# Substitutions in a nanobody designed against RsfS

A loop phenylalanine is the only aromatic residue at the site studied here on the bacterial ribosomal silencing factor RsfS. The site is otherwise largely helical, mixing leucines and alanines with polar and charged side chains. All structures and binding outcomes below came from computation, and none was measured.

Target sequence: MDLVSNQAGLDQEAEDALSRLSPEQRSQTILSLILQELDDDKAENVVTIPLAGKSDIADAMVIASGRSQRHVAAMADKVLRRLKDAGFGRARIEGKTACDWVLIDAEDVIVHLFRPEVRDFYNLERVWSEAAHAPAKPDA

Starting nanobody (VHH) sequence: QVQLQESGGGLVQPGGSLRLSCAASGTISRAFYMGWYRQAPGKERELVASIFFNGITSYAESVEGRFTISRDNVKNTLYLQMNSLKPEDTAMYYCRDNRTKSWGQGTQVTVSS

The two are predicted to dock like this:
Amino acid sequence: MDLVSNQAGLDQEAEDALSRLSPEQRSQTILSLILQELDDDKAENVVTIPLAGKSDIADAMVIASGRSQRHVAAMADKVLRRLKDAGFGRARIEGKTACDWVLIDAEDVIVHLFRPEVRDFYNLERVWSEAAHAPAKPDA
Amino acid sequence: QVQLQESGGGLVQPGGSLRLSCAASGTISRAFYMGWYRQAPGKERELVASIFFNGITSYAESVEGRFTISRDNVKNTLYLQMNSLKPEDTAMYYCRDNRTKSWGQGTQVTVSS
């Protein structure tokens, strides 16, 4: 009966490697990981909105659809697990009770997973696509 | 579980070159992260070079421009090409991927005249 309660050291090594990347490389690596997982899970209508230099909330936003509440929930769980296995232990998930809309906050990248009708109702890609086209924010 | 075995170390003169290999027992194309670490006597283990699944690489400042990390997903092997070796590169070298939980025995690199 062996308690393996401390895996932070192994995760720490991956986190250390990530910390040596430039901010742009780190964001691209996290984005690539998320997109690969969504593709593996057959996410539908995946859209990526670049936000770096345009908004403070993230460097990119990913919006995707799932076929059902169960599919949305499964994708969210797998993305979160993939992020944690890669050393992004601070990623958070904010799921809605019905799993019609799930948010994953991976700091540099924010992911929105929707049922299609909920996605059309909120229309986040129009809102955030306008932000992506706005002039770059002044350094503040 | 993927097992990793380091090889390719040896004794080399300053300014020389070595190529380290890290043979994996299974597929490495899905490894999020692989890296080379080194530990000199009396010092802590340090990250030398890393390669991510998307091909992005990173190097310690002390080896930038002299070392090149690469991998061959067909042969399931990670490499470290070490050029312009210096005595301070003397260490035991280890490879790692994010799926393994332990360190291997490593391969010794000794740079001495």

Residues are numbered sequentially along each chain, not by an antibody scheme. Initially, the binder's Phe32 in CDR1 lay among target Leu18, Thr29, Leu33, Ala86 and Phe88, while Phe52 in CDR2 covered target Ala17, Leu18 and Leu21. Binder Arg30 and Arg96 formed salt bridges with target Asp40 and Glu13, respectively. Each round made substitutions in the template, the best design up to that point, and was judged against it.

## 1. Ser50Gly/Asn54Leu

Ser50Gly/Asn54Leu, both in CDR2, gave a far poorer predicted binder. In the template, Ser50 had grazed target Ala17 and Asn54 had hydrogen-bonded to target Thr29. The variant could not be placed reliably on the target. Leucine cannot form that side-chain bond, and glycine may have loosened the strand, but the two effects were not separated.

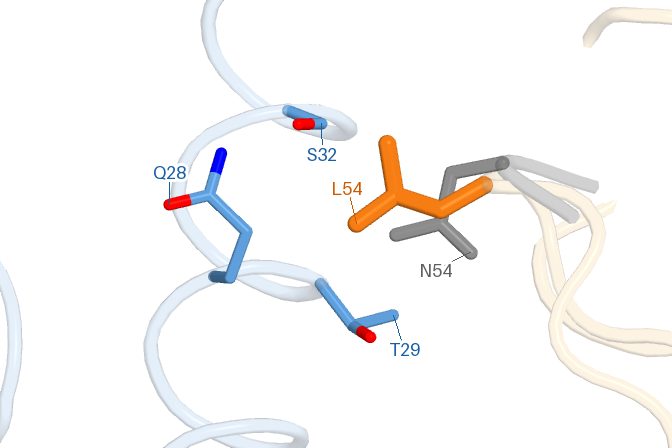
Binder Asn54Leu beside target Gln28, Thr29 and Ser32, with the old side chain gray, the new one orange and target residues blue. Dashes in these pictures mark polar contacts in a single prediction; the text counts only contacts that most of the models share.

## 2. Ser58Gly/Arg99Ser

Computed binding rose sharply with Ser58Gly/Arg99Ser, which became the template. Binder Ser58 had only brushed target Arg20 and Leu21, Gly58 made no lasting contact, and position 99 in CDR3 made none before or after.

The pose shifted, however. Binder Arg30 gained a salt bridge to target Glu37 and a backbone hydrogen bond to Arg82, and binder Ser29 gained a backbone hydrogen bond to target Gln36. Binder Phe32, Leu47 and Arg96 lost their side-chain contacts with target Phe88, Arg20 and Glu13, respectively. The benefit may have come from this reseating of CDR1, though neither substitution could be credited alone.

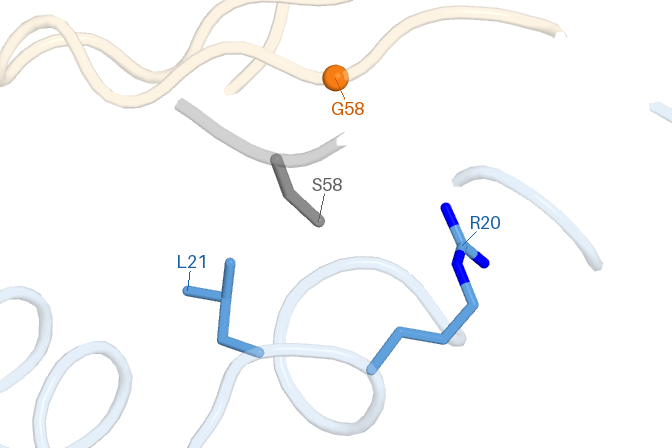
Binder Ser58Gly with target Arg20 and Leu21.

## 3. Phe53Leu/Asn98Gly

Phe53Leu/Asn98Gly was predicted to be harmful and was not kept. Binder Phe53 had rested on target Ser32, Leu33 and Gln36, and the smaller leucine no longer reached Ser32. Binder Asn98 had lain against target Ala14, whereas glycine only skimmed Asp11.

In the altered pose, binder Phe32 regained target Phe88, but binder Tyr33 lost a hydrogen bond to target Glu13, and the framework lost contacts with target Asn6 and Leu10. The losses apparently outweighed the gains.

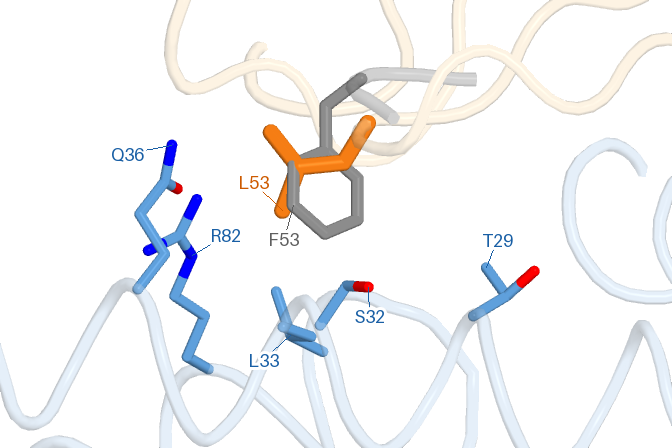
Binder Phe53Leu with target Ser32, Leu33 and Gln36.

## 4. Tyr33Trp/Phe53Leu/Asn98Gly

Tyr33Trp/Phe53Leu/Asn98Gly produced a better predicted binder, and all three substitutions were carried forward. Binder Tyr33 had lain across target Glu13, Ala14 and Ala17, hydrogen-bonding to Glu13 and Arg20. Tryptophan kept the packing without those bonds. Binder Leu53 met target Ser32 and Leu33, and Gly98 had no steady partner. The pose moved, restoring binder Phe32 to target Phe88 and framework Leu47 to target Ala17 and Arg20.

Only Tyr33Trp distinguished this variant from that of round 3, so it accounted for the reversal in this background. Alanines leave a flat, nonpolar face on a helix, which the broad indole ring probably covered better.

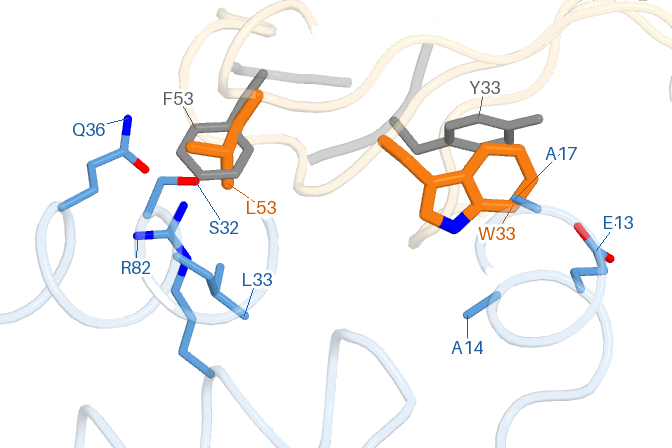
Binder Tyr33Trp/Phe53Leu with target Glu13, Ala14, Ala17, Ser32 and Leu33.

## 5. Phe52Tyr/Leu53Phe/Gly58Leu

With Phe52Tyr/Leu53Phe/Gly58Leu, computed binding fell steeply. Binder Phe52 had contacted target Ala17, Leu18, Leu21 and Thr29. Tyrosine added a hydrogen bond to the Ala17 backbone but gave up Leu18 and Thr29. Binder Phe53 reached further along its target helix and Leu58 settled against target Arg20, while binder Leu47 lost its backbone bond to that arginine. The hydroxyl may have suited the nonpolar patch poorly, or bulk at position 58 may have displaced the framework.

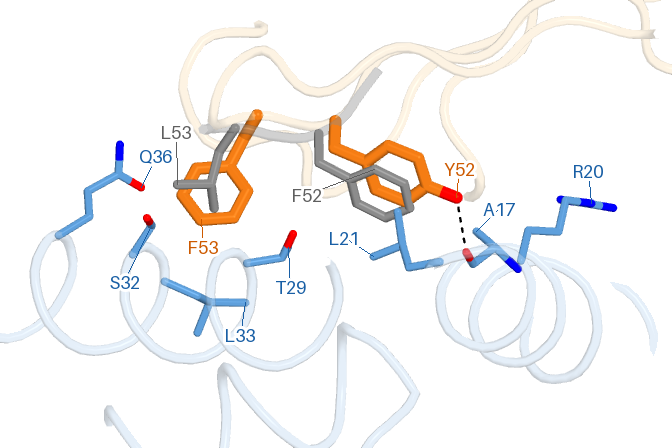
Binder Phe52Tyr/Leu53Phe with target Ala17, Leu21, Thr29, Leu33 and Gln36.

## 6. Ser29Tyr/Trp33Phe/Asn54Leu

Ser29Tyr/Trp33Phe/Asn54Leu left the nanobody much less likely to bind, by the model. In the template, Ser29 had made a backbone bond to target Gln36, Trp33 had covered the alanine face, and Asn54 had bonded to target Thr29. No dependable pose emerged for comparison. Asn54Leu was shared with round 1, which cast suspicion on it without isolating it.

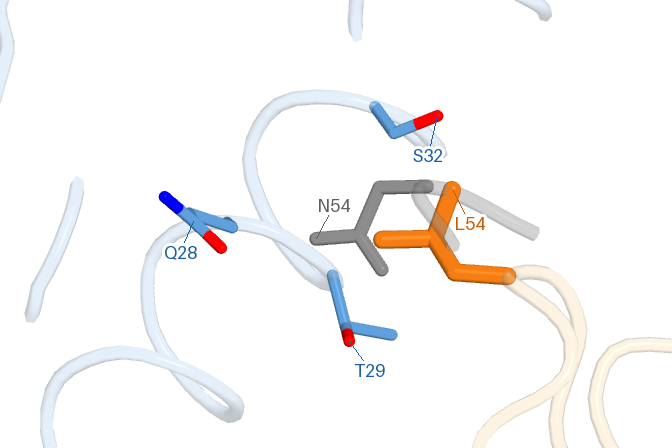
Binder Asn54Leu with target Gln28, Thr29 and Ser32.

## 7. Phe32Gln/Asn54Tyr/Tyr59Val

The Phe32Gln/Asn54Tyr/Tyr59Val variant was expected to be a much weaker binder. Its position on the target was uncertain. Binder Phe32 had occupied the hydrophobic patch around target Leu18, Leu33 and Phe88, where a polar amide would probably be costly to bury. Tyrosine at binder position 54 may also have crowded target Thr29 and Ser32. Binder Tyr59 had made only glancing contact with target Arg20.

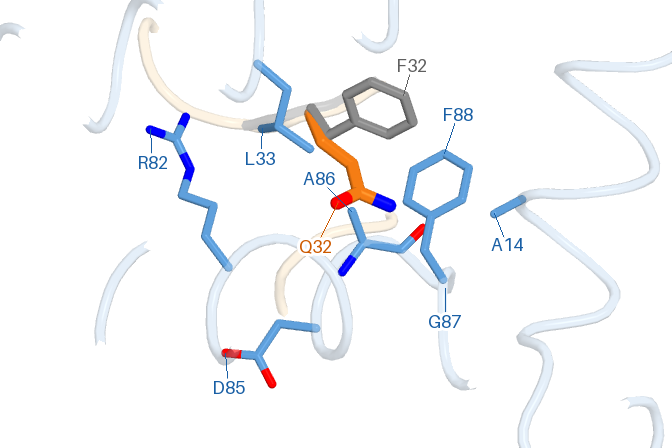
Binder Phe32Gln overlaid on the template's pose, with target Leu33, Ala86 and Phe88.

## 8. Leu53Ile/Gly55Asp/Thr100Arg

Leu53Ile/Gly55Asp/Thr100Arg was predicted to be harmless but offered no clear gain, so the template stood. Isoleucine preserved the packing on target Ser32 and Leu33 and added Gln36. Binder positions 55 and 100 had no persistent target contact before or after, which may explain why their new charges were tolerated.

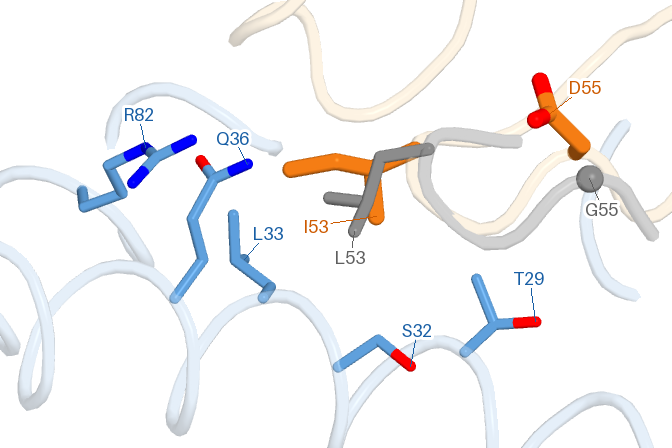
Binder Leu53Ile/Gly55Asp with target Ser32, Leu33 and Gln36.

## 9. Arg30Asn/Phe52Asp/Leu53Val

Computed binding dropped greatly after Arg30Asn/Phe52Asp/Leu53Val, and the complex had no well-defined arrangement. Binder Arg30 had paired with target Glu37 and Asp40, salt bridges that a short, neutral asparagine cannot make. Aspartate at binder position 52 would put a charge against target Leu18 and Leu21, and Val53 would have less reach toward target Leu33. Any of these could have contributed.

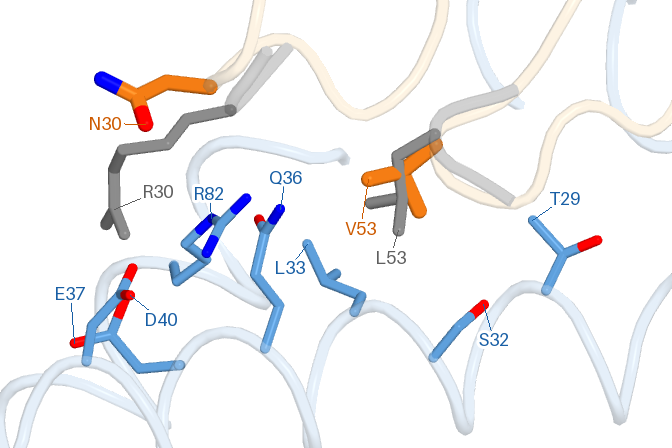
Binder Arg30Asn/Leu53Val overlaid on the template's pose, with target Leu33, Glu37, Asp40 and Arg82.

## 10. Ser50Trp/Leu53Val/Arg96Asn

Ser50Trp/Leu53Val/Arg96Asn was predicted to be very harmful. Binder Trp50 pressed on target Ala17 and Arg20, Val53 kept only marginal contacts, and Asn96 lost the salt bridge to target Glu13. The nanobody shifted, taking its Trp33 off target Glu13 and its Leu47 off Ala17. The large ring at position 50 may have displaced its neighbours, although the lost charge pair was also a plausible cause.

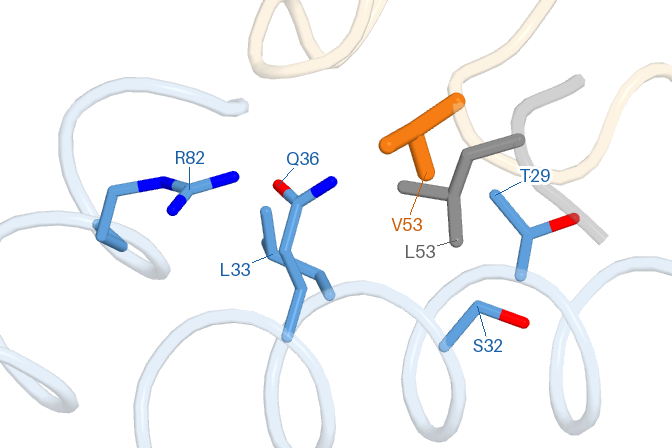
Binder Leu53Val with target Thr29, Ser32, Leu33 and Gln36.

## 11. Phe52His/Ile56Leu

A far poorer predicted binder resulted from Phe52His/Ile56Leu. In the template, Phe52 and Ile56 had both touched target Leu21, with Ile56 extending to Gln25. The variant had no reliable pose. Histidine is aromatic but smaller and more polar than phenylalanine, so it probably matched the target's leucines less well. The altered branching at position 56 may have mattered too.

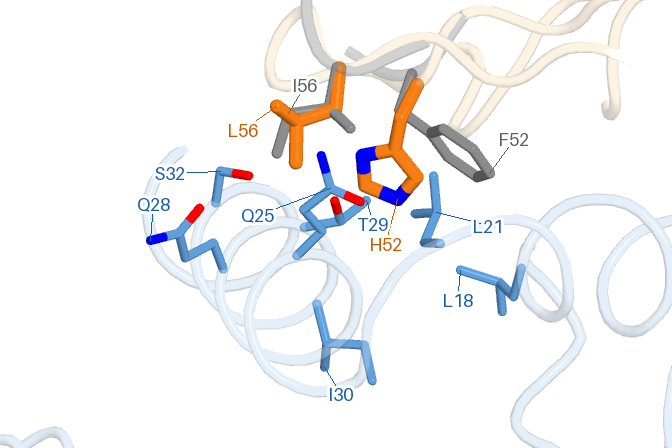
Binder Phe52His/Ile56Leu overlaid on the template's pose, with target Leu18, Leu21, Gln25 and Thr29.

## 12. Ala31Ser/Asn54Gly

Ala31Ser/Asn54Gly made the design more likely to bind, by the model, and it became the template. Binder position 31 had no stable target contact in either form. Gly54 gave up the hydrogen bond to target Thr29 and only grazed Ser32. Meanwhile, binder Ile56 gained packing on target Gln28 and Thr29, and binder Leu53 exchanged target Ser32 for Gln36.

The Asn54 hydrogen bond was therefore dispensable here, and glycine may have let CDR2 settle closer to the helix. If leucine and tyrosine at this position had done harm earlier, bulk was a likelier reason than the missing bond.

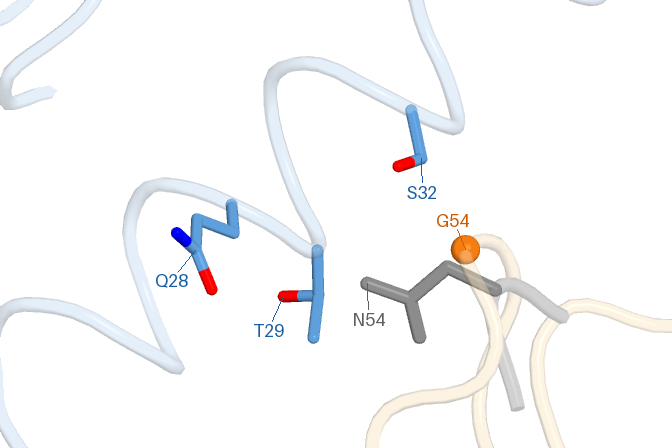
Binder Asn54Gly with target Gln28, Thr29 and Ser32.

## 13. Ser29Thr/Ser50Phe/Arg96Leu

Ser29Thr/Ser50Phe/Arg96Leu sent computed binding down sharply. Binder Thr29 lacked the backbone bond to target Gln36, and Leu96 touched target Glu13 without balancing its charge. Binder Phe50 lay on target Arg20 and Leu21, while binder Leu47 and Ile56 lost a hydrogen bond and packing, respectively, with those same residues. As in round 10, a ring at position 50 seemed to compete with existing contacts, but it again coincided with the loss of Arg96.

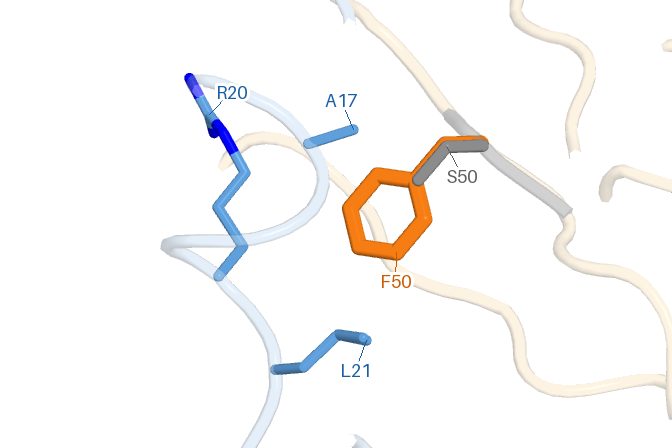
Binder Ser50Phe with target Ala17, Arg20 and Leu21.

## 14. Phe52Ser/Leu53Phe/Tyr59Gln

Phe52Ser/Leu53Phe/Tyr59Gln was expected to give a much weaker binder, and no trustworthy complex was obtained. Phenylalanine at binder position 53 had been accommodated in earlier templates, and Tyr59 scarcely reached target Arg20. The likeliest cause was thus Ser52, too small and polar to cover target Leu18 and Leu21.

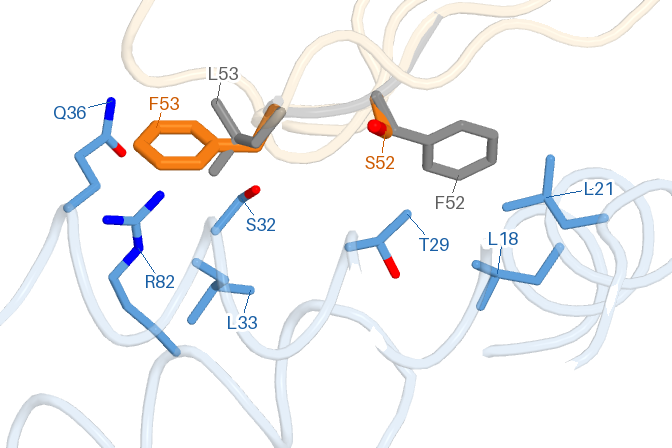
Binder Phe52Ser/Leu53Phe overlaid on the template's pose, with target Leu18, Leu21, Leu33 and Gln36.

## 15. Phe52Lys/Gly54Tyr

By the model, Phe52Lys/Gly54Tyr was far less likely to bind. Its placement was unresolved. Lysine would bring a charge into the nonpolar patch that binder Phe52 had covered, and tyrosine would add a large ring where binder Gly54 had just skirted target Ser32. Either could have disrupted the fit of CDR2.

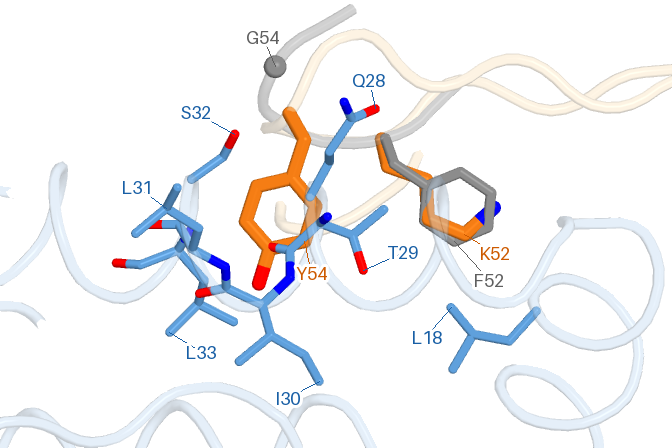
Binder Phe52Lys/Gly54Tyr overlaid on the template's pose, with target Leu18, Gln28, Thr29 and Ser32.

## 16. Arg30Phe/Phe52Pro

Arg30Phe/Phe52Pro was predicted to be severely harmful and yielded no convincing pose. Phenylalanine at binder position 30 could not replace the salt bridges to target Glu37 and Asp40, although it removed a positive charge near target Arg82. Proline took away the aromatic cover over target Leu18 and Leu21 and may also have distorted CDR2.

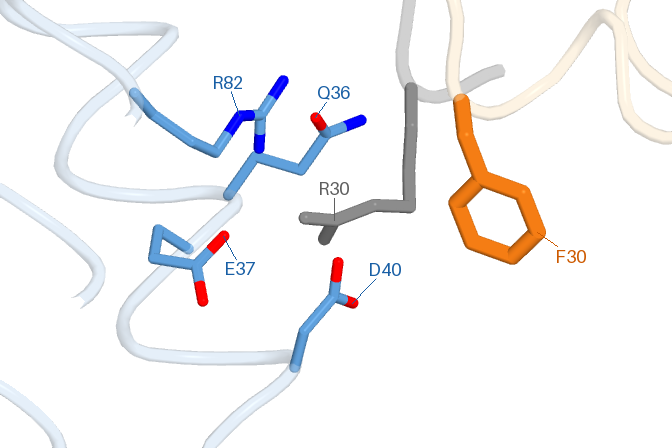
Binder Arg30Phe overlaid on the template's pose, with target Glu37, Asp40 and Arg82.

## 17. Phe32Trp/Phe52Thr

Phe32Trp/Phe52Thr was a much poorer predicted binder, with no settled position on the target. Tryptophan may have been too large for the space binder Phe32 had filled between target Leu33 and Phe88. However, threonine also removed the binder's ring from target Leu18 and Leu21, so the effect of Trp32 itself remained unknown.

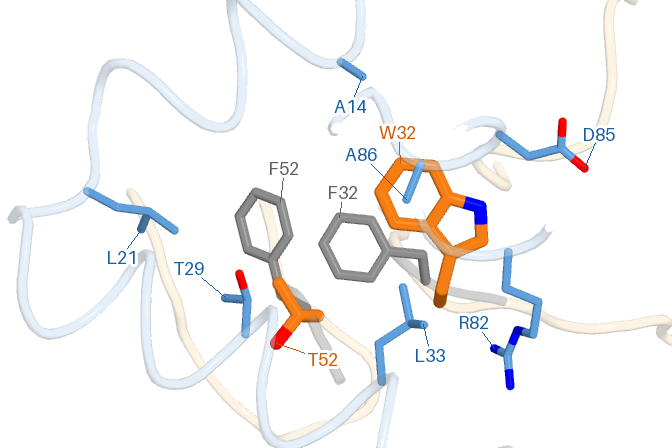
Binder Phe32Trp/Phe52Thr overlaid on the template's pose, with target Leu21, Thr29, Leu33 and Ala86.

## The resulting design and the target's preferences

The template from round 12 was the best design and a far better predicted binder than the start, with a confidently modelled interface. It carried Ala31Ser/Tyr33Trp/Phe53Leu/Asn54Gly/Ser58Gly/Asn98Gly/Arg99Ser.

Final sequence: QVQLQESGGGLVQPGGSLRLSCAASGTISRSFWMGWYRQAPGKERELVASIFLGGITGYAESVEGRFTISRDNVKNTLYLQMNSLKPEDTAMYYCRDGSTKSWGQGTQVTVSS

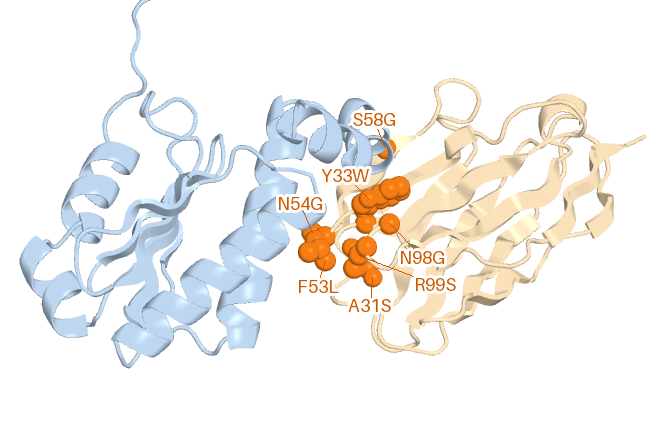
The final complex, with the target pale blue, the binder pale orange and side chains that differ from the start as orange spheres.

The predictions favored a hydrophobic, aromatic centre: binder Phe32 against target Leu18, Leu33 and Phe88, binder Phe52 over target Ala17, Leu18 and Leu21, and binder Trp33 across target Ala14 and Ala17. Every variant that replaced Phe52 fared far worse, although each also carried other substitutions. Binder Leu47, Ile56 and a leucine or isoleucine at position 53 extended this packing. Around it, the favored designs offered complementary charges, with binder Arg30 meeting target Glu37 and Asp40, and binder Arg96 and Lys101 meeting target Glu13, which also hydrogen-bonded to framework Tyr37.

The predictions also favored small residues beside the CDR2 contacts, namely Ser50, Gly54 and Gly58. On the evidence of combined substitutions, they argued against bulk at those positions, polar or charged replacements for the central phenylalanines, and removal of the binder's interface arginines.